Our target was a redoxin domain-containing protein from Aquificaceae, with this sequence: MIKALLFFIFLILLSCKEETIYDLTFFDLSGRAVKIGSQGNKLLLYVWSGTCIGHTEDLKVLNSNYEKLTKDYLVVSVAVFMTSEGIKEFLQKVKIEPRFPILADPKGNLTEIEKLIFLPATLVFTPEGKLLNNYPRFPLQRLMSGLHHHY

Our starting point was an 81-residue minibinder: MSEALKRRVKRILQKVKEDPDNAEEVIEELEDIARRAMAKGDDEAVDLLWKIIKDLRKLQYKIKQGEDIDEVLAAIFSAVD

The predicted pose of the binder on its target:
């Protein structure tokens, strides 16, 4: 009896859901702890760091197309290995007023659940937090064309 | 992963040992190697390069914050031993 109960408890623990992108804590530009809230749409996550090349151009393209993208996506950007203050300084330097949330991940917690060999990158997740795509840079045409649902 | 590739990665990483501020240049060189490894389907090389590149990015952050870098440097070089 006791062995069967311990085995059952063990099986329940093994069926716990894995950590997803929605379980991670990030920081908004005010330094406040936030989580990305699933809203029933696919998540379009643009990921960069302060040492990337091309992220300024990509952020501008994203900003210019934000309204079109939000028809199909929840749109969020994460800067890995940057503080909220570092992101603000960067945005002021390059004169970007973001129309989408840009979140700080100073310890790179995102890199512990996703391989990010090449940055900057655009990740697409299901509403449940399963990775569908990992694109280099910000491929606007692919994101708008529905090419991703061929997978 | 071939021994020749491992020796090349070790040689590139010596630039970081000489000067940790070389991490940006080293990341770029390793990304080029990772692209070629990915094109060839060399998953073992891609996984190793990912771990090293991730730790090099952590190194850059710690340098900017003025934090101790000894542990992350040790992790980088132990990956190629």

The site was mostly loops, plus the target's helical T111 and E112. The binder's second helix lay against target F118, while its third helix reached from target K115, L116 and I117 across to target F81, P106 and T51. Every structure and binding outcome here came from computation, with nothing measured. Each variant was built on the best design so far, which I'll call the baseline.

We began with K54G/Y61V, in the third helix, and the model predicted severely impaired binding. K54 had touched target T111 and formed a salt bridge with target E112, while Y61 had rested on target F81 and P106. The variant had no reliable docked position. Losing a charge pair and an aromatic ring could explain that, as could putting glycine in a helix.

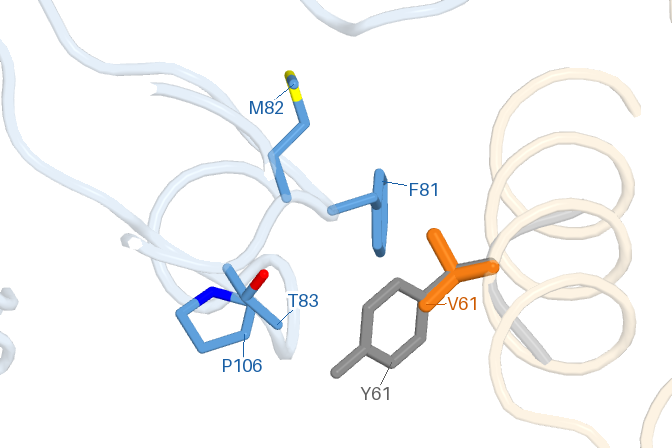
Y61V overlaid on the earlier design's pose near target F81 and P106, with the old side chain gray, the new one orange and target residues blue. In every panel, a dashed line is a polar contact in that particular model; the text goes by what most predictions agree on, which may be fewer bonds.

W50V, also in the third helix, seemed to diminish predicted affinity. The tryptophan had spanned target T111, K115, L116 and I117, and with valine the model could not place the binder confidently. Presumably the short side chain could not cover that stretch.

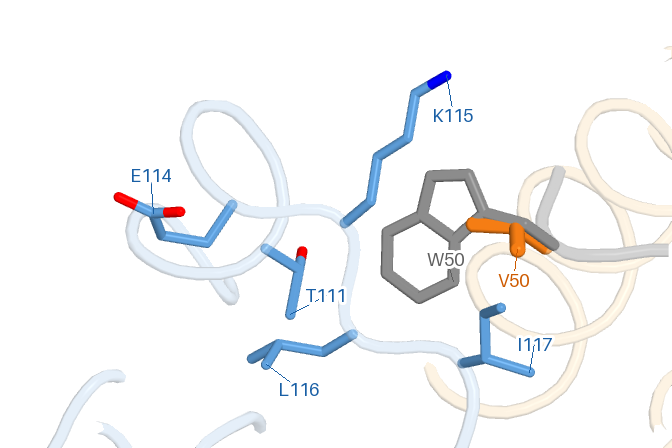
W50V beside target T111, K115, L116 and I117.

For R35F/R57K/K58E, the computed verdict was strongly detrimental. R35, in the second helix, had leaned on target F118. In the third, R57 had touched target F81 and L119 and hydrogen-bonded to the backbone of target L116 and I117, while K58 had paired with target E112. No dependable pose emerged. Lysine offers fewer hydrogen-bond donors than arginine, and E58 might have repelled target E112.

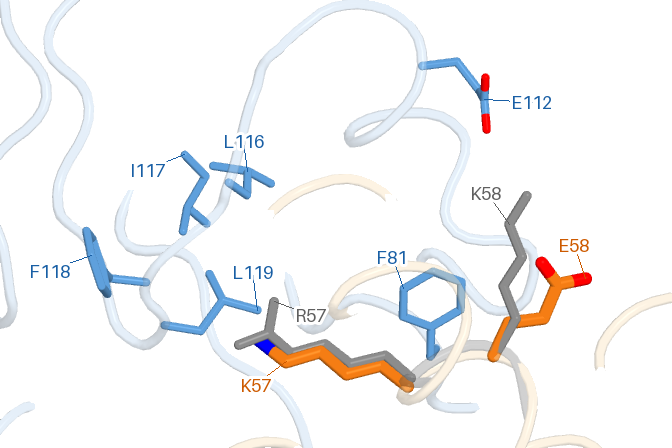
R57K/K58E overlaid on the earlier design's pose near target F81, E112, L116 and I117.

Compared with the baseline, E31D/R35F showed a large loss of predicted affinity. Both original residues had lain against target F118, and the variant's placement was uncertain. Long, flexible side chains may have accommodated that ring better than a short aspartate and a rigid phenylalanine.

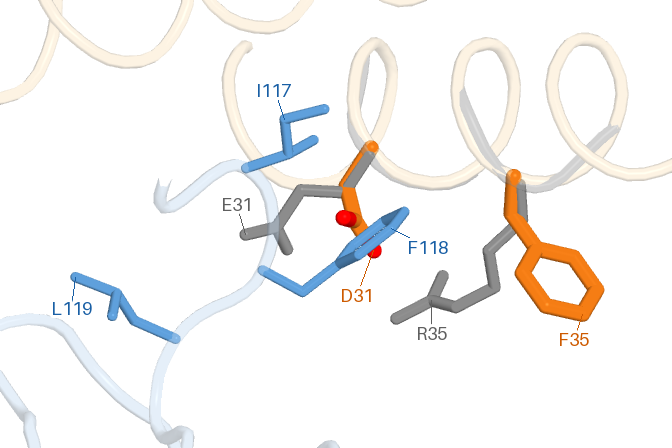
E31D/R35F overlaid on the earlier design's pose near target F118.

My read of the prediction for E24D/K54E was a steep loss in affinity. E24, in the second helix, had only grazed target T51, whereas K54 had held a salt bridge to target E112. The variant found no convincing pose. I suspected the charge reversal, which would set acid against acid, though it was not tried alone.

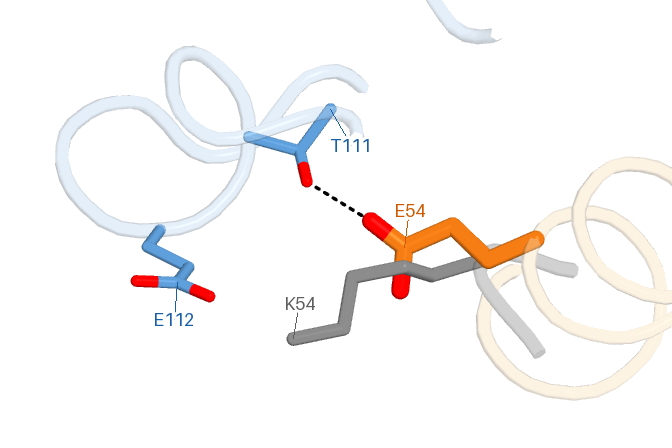
K54E beside target T111 and E112.

For E28H, in the second helix, the model predicted improved binding. Glutamate had scarcely reached target I53, but histidine settled against it, and binder E24 gained contact with target T51. An uncharged ring plausibly suited that hydrophobic neighbor better than a carboxylate. This became the baseline.

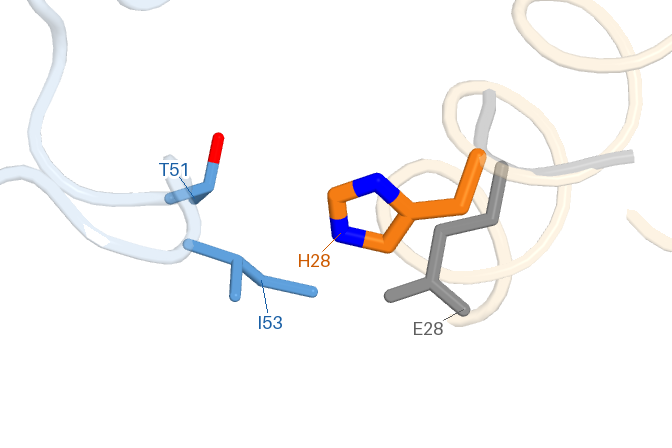
E28H beside target T51 and I53.

R35M/K58Y appeared to weaken predicted affinity. Methionine kept only a faint contact with target F118, and tyrosine still touched target F81 but gave up the salt bridge to target E112. Binder E24, H28 and A34 lost their contacts too, suggesting a loosening along the second helix.

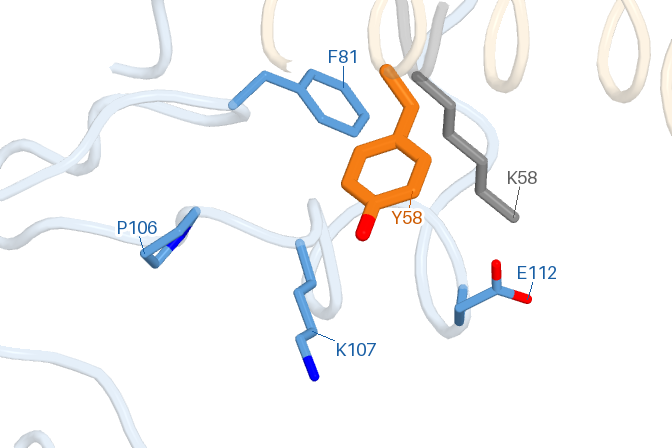
K58Y beside target F81 and E112.

The computed verdict on R57K/K58T was heavily detrimental. With R57's backbone hydrogen bonds and K58's salt bridge both disturbed, the model no longer settled on a pose. Lysine preserved the charge at 57, but perhaps not the bonding geometry, and threonine at 58 was both short and neutral.

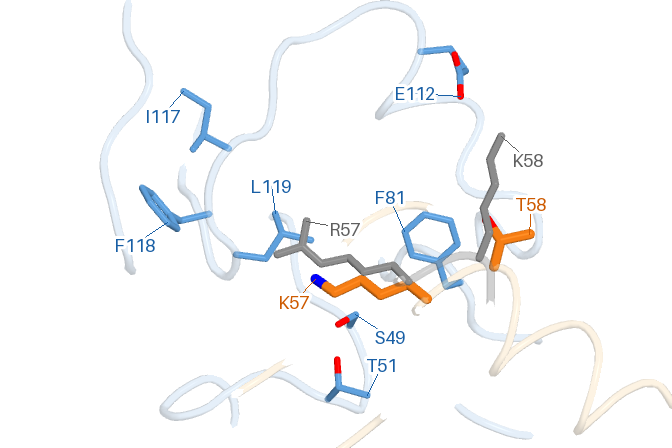
R57K/K58T near target F81, E112, I117 and L119.

Against the baseline, E31S/R35F showed a large drop in predicted affinity. Once more, two side chains lining target F118 had changed, and no trustworthy pose remained. R35F had appeared in other badly ranked variants, but always in company, so it could not take sole blame.

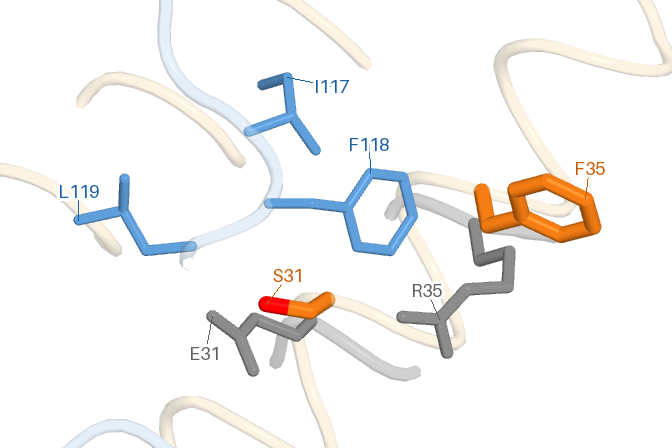
E31S/R35F near target I117, F118 and L119.

I read E24A/R57D as a probable major loss in modelled affinity. E24 had touched target T51, and R57 had bonded to the backbone of target L116 and I117. The variant could not be docked with confidence. Aspartate was the likelier culprit, being short, negative and unable to donate those hydrogen bonds.

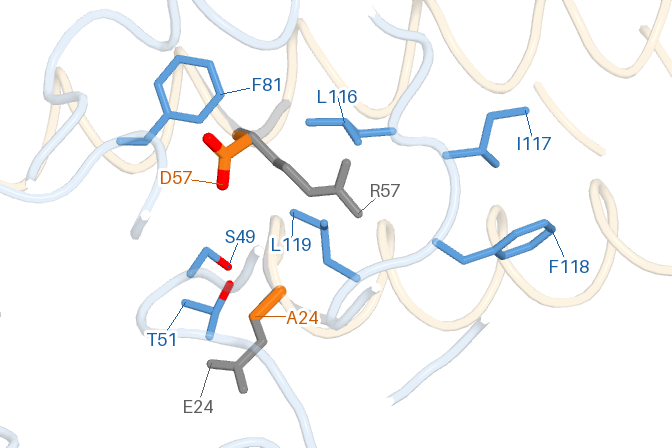
R57D/E24A overlaid on the earlier design's pose near target T51, L116 and I117.

For R35K/W50R/Y61F, the model predicted essentially unaltered binding. K35 still met target F118. R50 kept the contacts with target K115 and I117 and added a salt bridge to target E112, while F61 touched target M82 and T83 as well as F81 and P106. However, binder D47 lost its salt bridge to target K115, and R57 its bond to target L116. Gains and losses may have cancelled, and the baseline stayed.

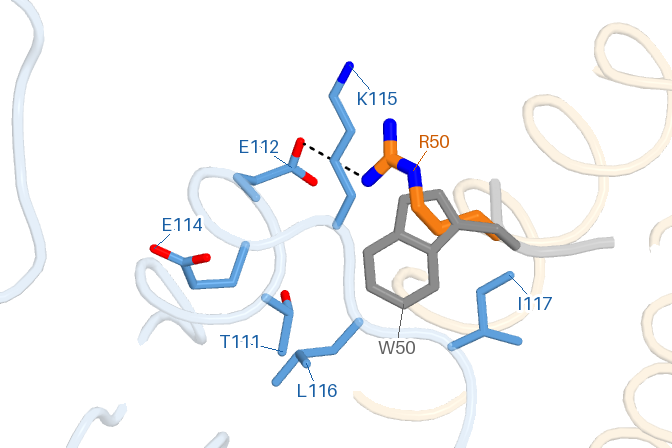
W50R beside target E112, K115 and I117.

H28Q/W50F seemed to reduce predicted affinity. Glutamine only brushed target I53, where histidine had sat snugly. Phenylalanine retained target K115, L116 and I117 but no longer reached target T111. Either reduction in coverage could have mattered.

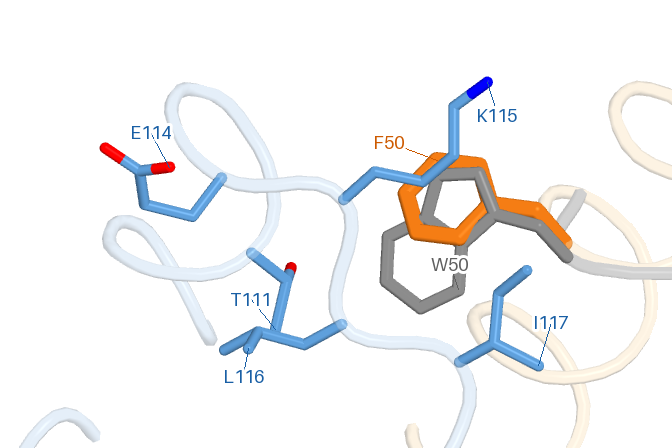
W50F beside target T111, K115, L116 and I117.

E24Q/M38I, both in the second helix, was computed to be beneficial. Where E24 had simply touched target T51, glutamine hydrogen-bonded to its backbone, something an amide can do as a donor. Isoleucine took over methionine's hydrophobic contact with target F118. Their shares of the gain were unknown, and both entered the baseline.

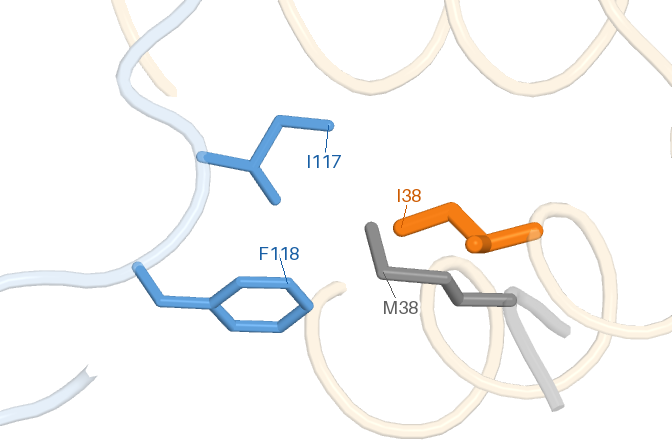
M38I beside target I117 and F118.

Compared with that baseline, Y61F showed a gain in predicted affinity. By then tyrosine was touching target F81, M82, T83 and P106, and phenylalanine touched the same residues. Binder W50 gained contact with target E114, but Q24 and Q60 lost their hydrogen bonds to target T51, and D55 came near the like-charged target E112. The contacts did not explain the gain, although this largely nonpolar patch may have preferred a ring without a hydroxyl. F61 was carried forward.

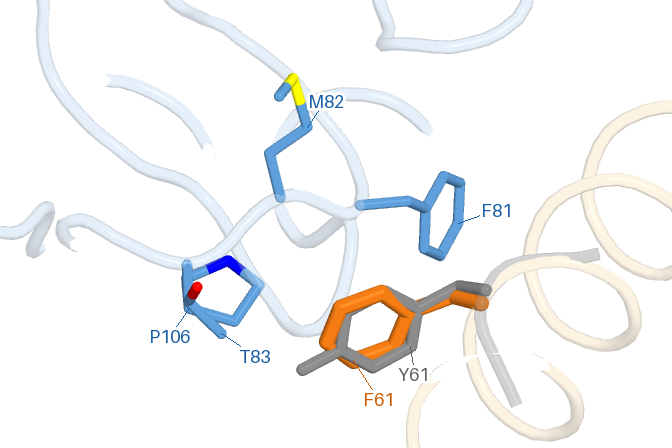
Y61F beside target F81, M82, T83 and P106.

My read of the model on K54F/K58V/Q65Y, all in the third helix, was a probable loss in affinity. F54 reached target F81, and Y65 turned a marginal contact with target T83 into a hydrogen bond. But V58 hardly reached target F81, and both lysine salt bridges to target E112 disappeared. Removing them together may have cost more than the new contacts returned.

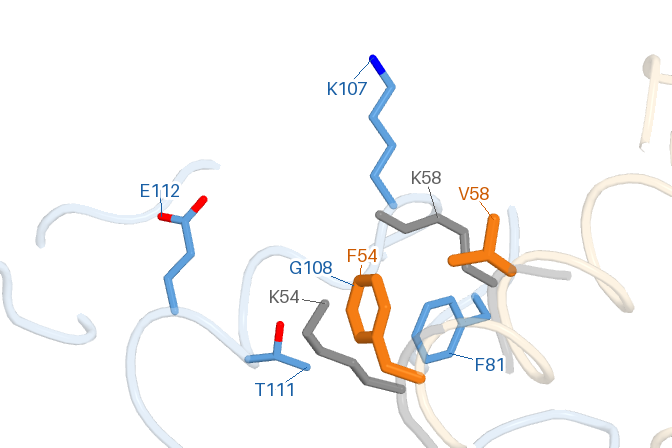
K54F/K58V near target F81, T111 and E112.

The model predicted impaired binding for R35K/F61L. Lysine maintained the contact with target F118, while leucine kept target F81 and P106 but let go of M82 and T83. Since R35K had appeared in a neutral variant, I leaned toward the lost ring as the explanation.

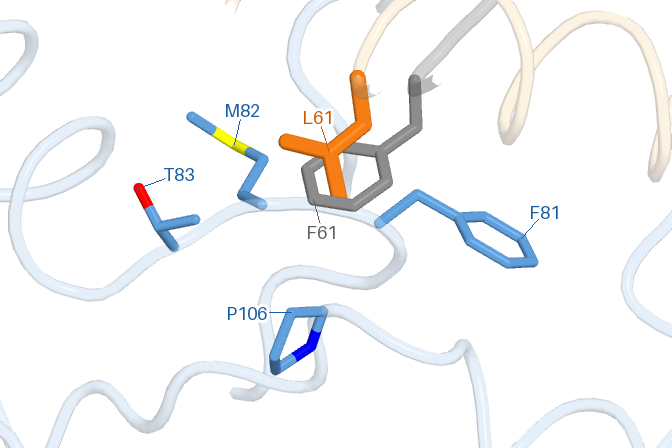
F61L beside target F81, M82, T83 and P106.

Q24A/W50R/K54F appeared to enhance predicted affinity. Alanine dropped an already faint contact with target T51. R50 stayed against target K115 and I117, though without tryptophan's backbone hydrogen bonds to target T111 and E114. F54 traded the salt bridge for contact with target F81, G108 and E112. Binder A34 also met target F118, and Q60 regained its bond to target T51. Unlike the earlier K54F variant, this one kept K58 and added an arginine, which may have made lysine 54 dispensable. All three replacements joined the baseline.

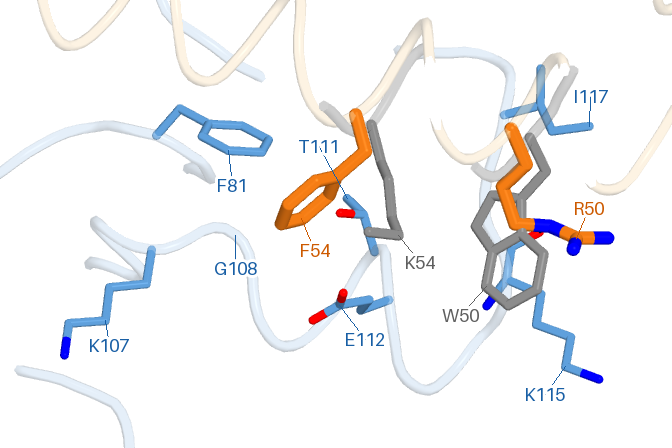
W50R/K54F near target F81, G108, E112, K115 and I117.

The computed verdict on Q60A/K62L, in the third helix, was beneficial. Alanine gave up Q60's hydrogen bond to target T51, and position 62 had no lasting target contact before or after. Meanwhile, binder A24 and I27 closed onto target T51, and H28 hydrogen-bonded to its backbone. The smaller residue at 60 may have made room for the second helix. Both replacements were kept.

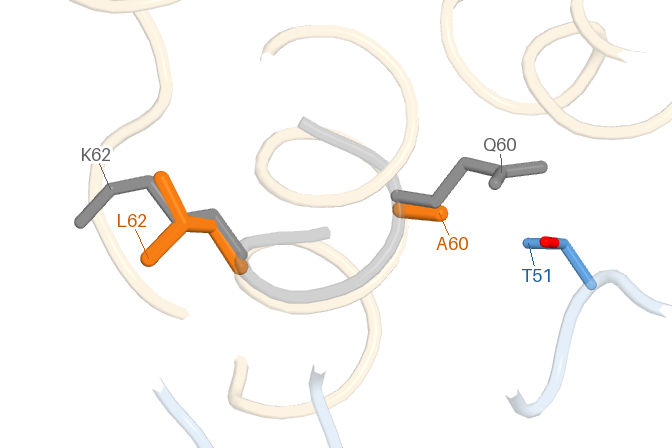
Q60A/K62L, with target T51.

Compared with the baseline, E67Q/D68S showed no real change in predicted affinity. These binder loop positions made no sustained contact with the target, whether acidic or neutral. Binder F54 picked up contact with target G108, to no evident benefit, and the baseline stood.

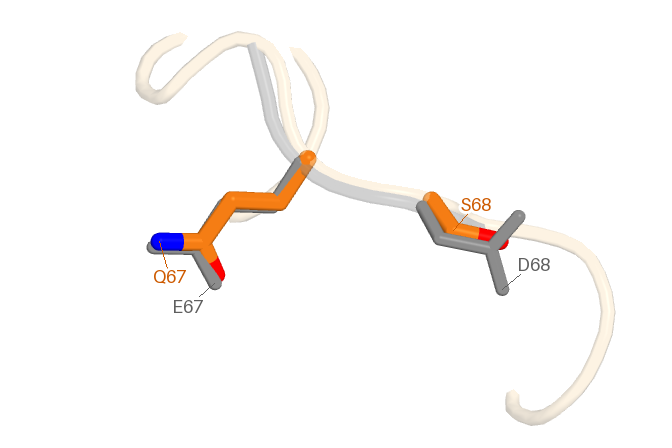
E67Q/D68S, with no target residue close enough to draw.

The best design therefore carried E24A/E28H/M38I/W50R/K54F/Q60A/Y61F/K62L. It was predicted to bind far better than the start, through a confidently modelled interface, and this was its sequence: MSEALKRRVKRILQKVKEDPDNAAEVIHELEDIARRAIAKGDDEAVDLLRKIIFDLRKLAFLIKQGEDIDEVLAAIFSAVD

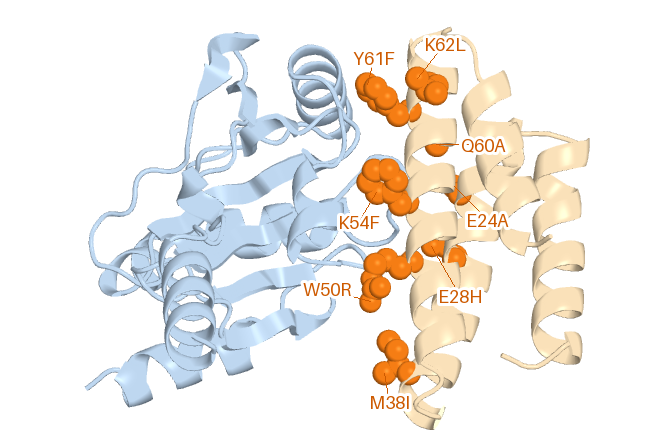
The whole final complex, with the target pale blue, the binder pale orange and side chains differing from the start as orange spheres.

So what did this target want? On the third helix, the predictions favored phenylalanine at 61, covering target F81, M82, T83 and P106, and arginine at 57, bonding to the backbone of target I117. They favored keeping K58 against target F81, with tryptophan or arginine at 50 along target K115 and I117. Position 54 could be lysine, pairing with target E112, or phenylalanine against target F81 when R50 and K58 were present. On the second helix, they favored E31, A34, R35 and I38 around target F118, and histidine at 28 against target I53. Alanines at 24 and 60 accompanied a close fit around target T51.

The predictions argued against valine at 50. With less certainty, because these replacements came in groups, they also disfavored acids at 54, 57 or 58, glycine at 54, lysine at 57, losing the ring at 61, shortening E31 and putting phenylalanine at 35.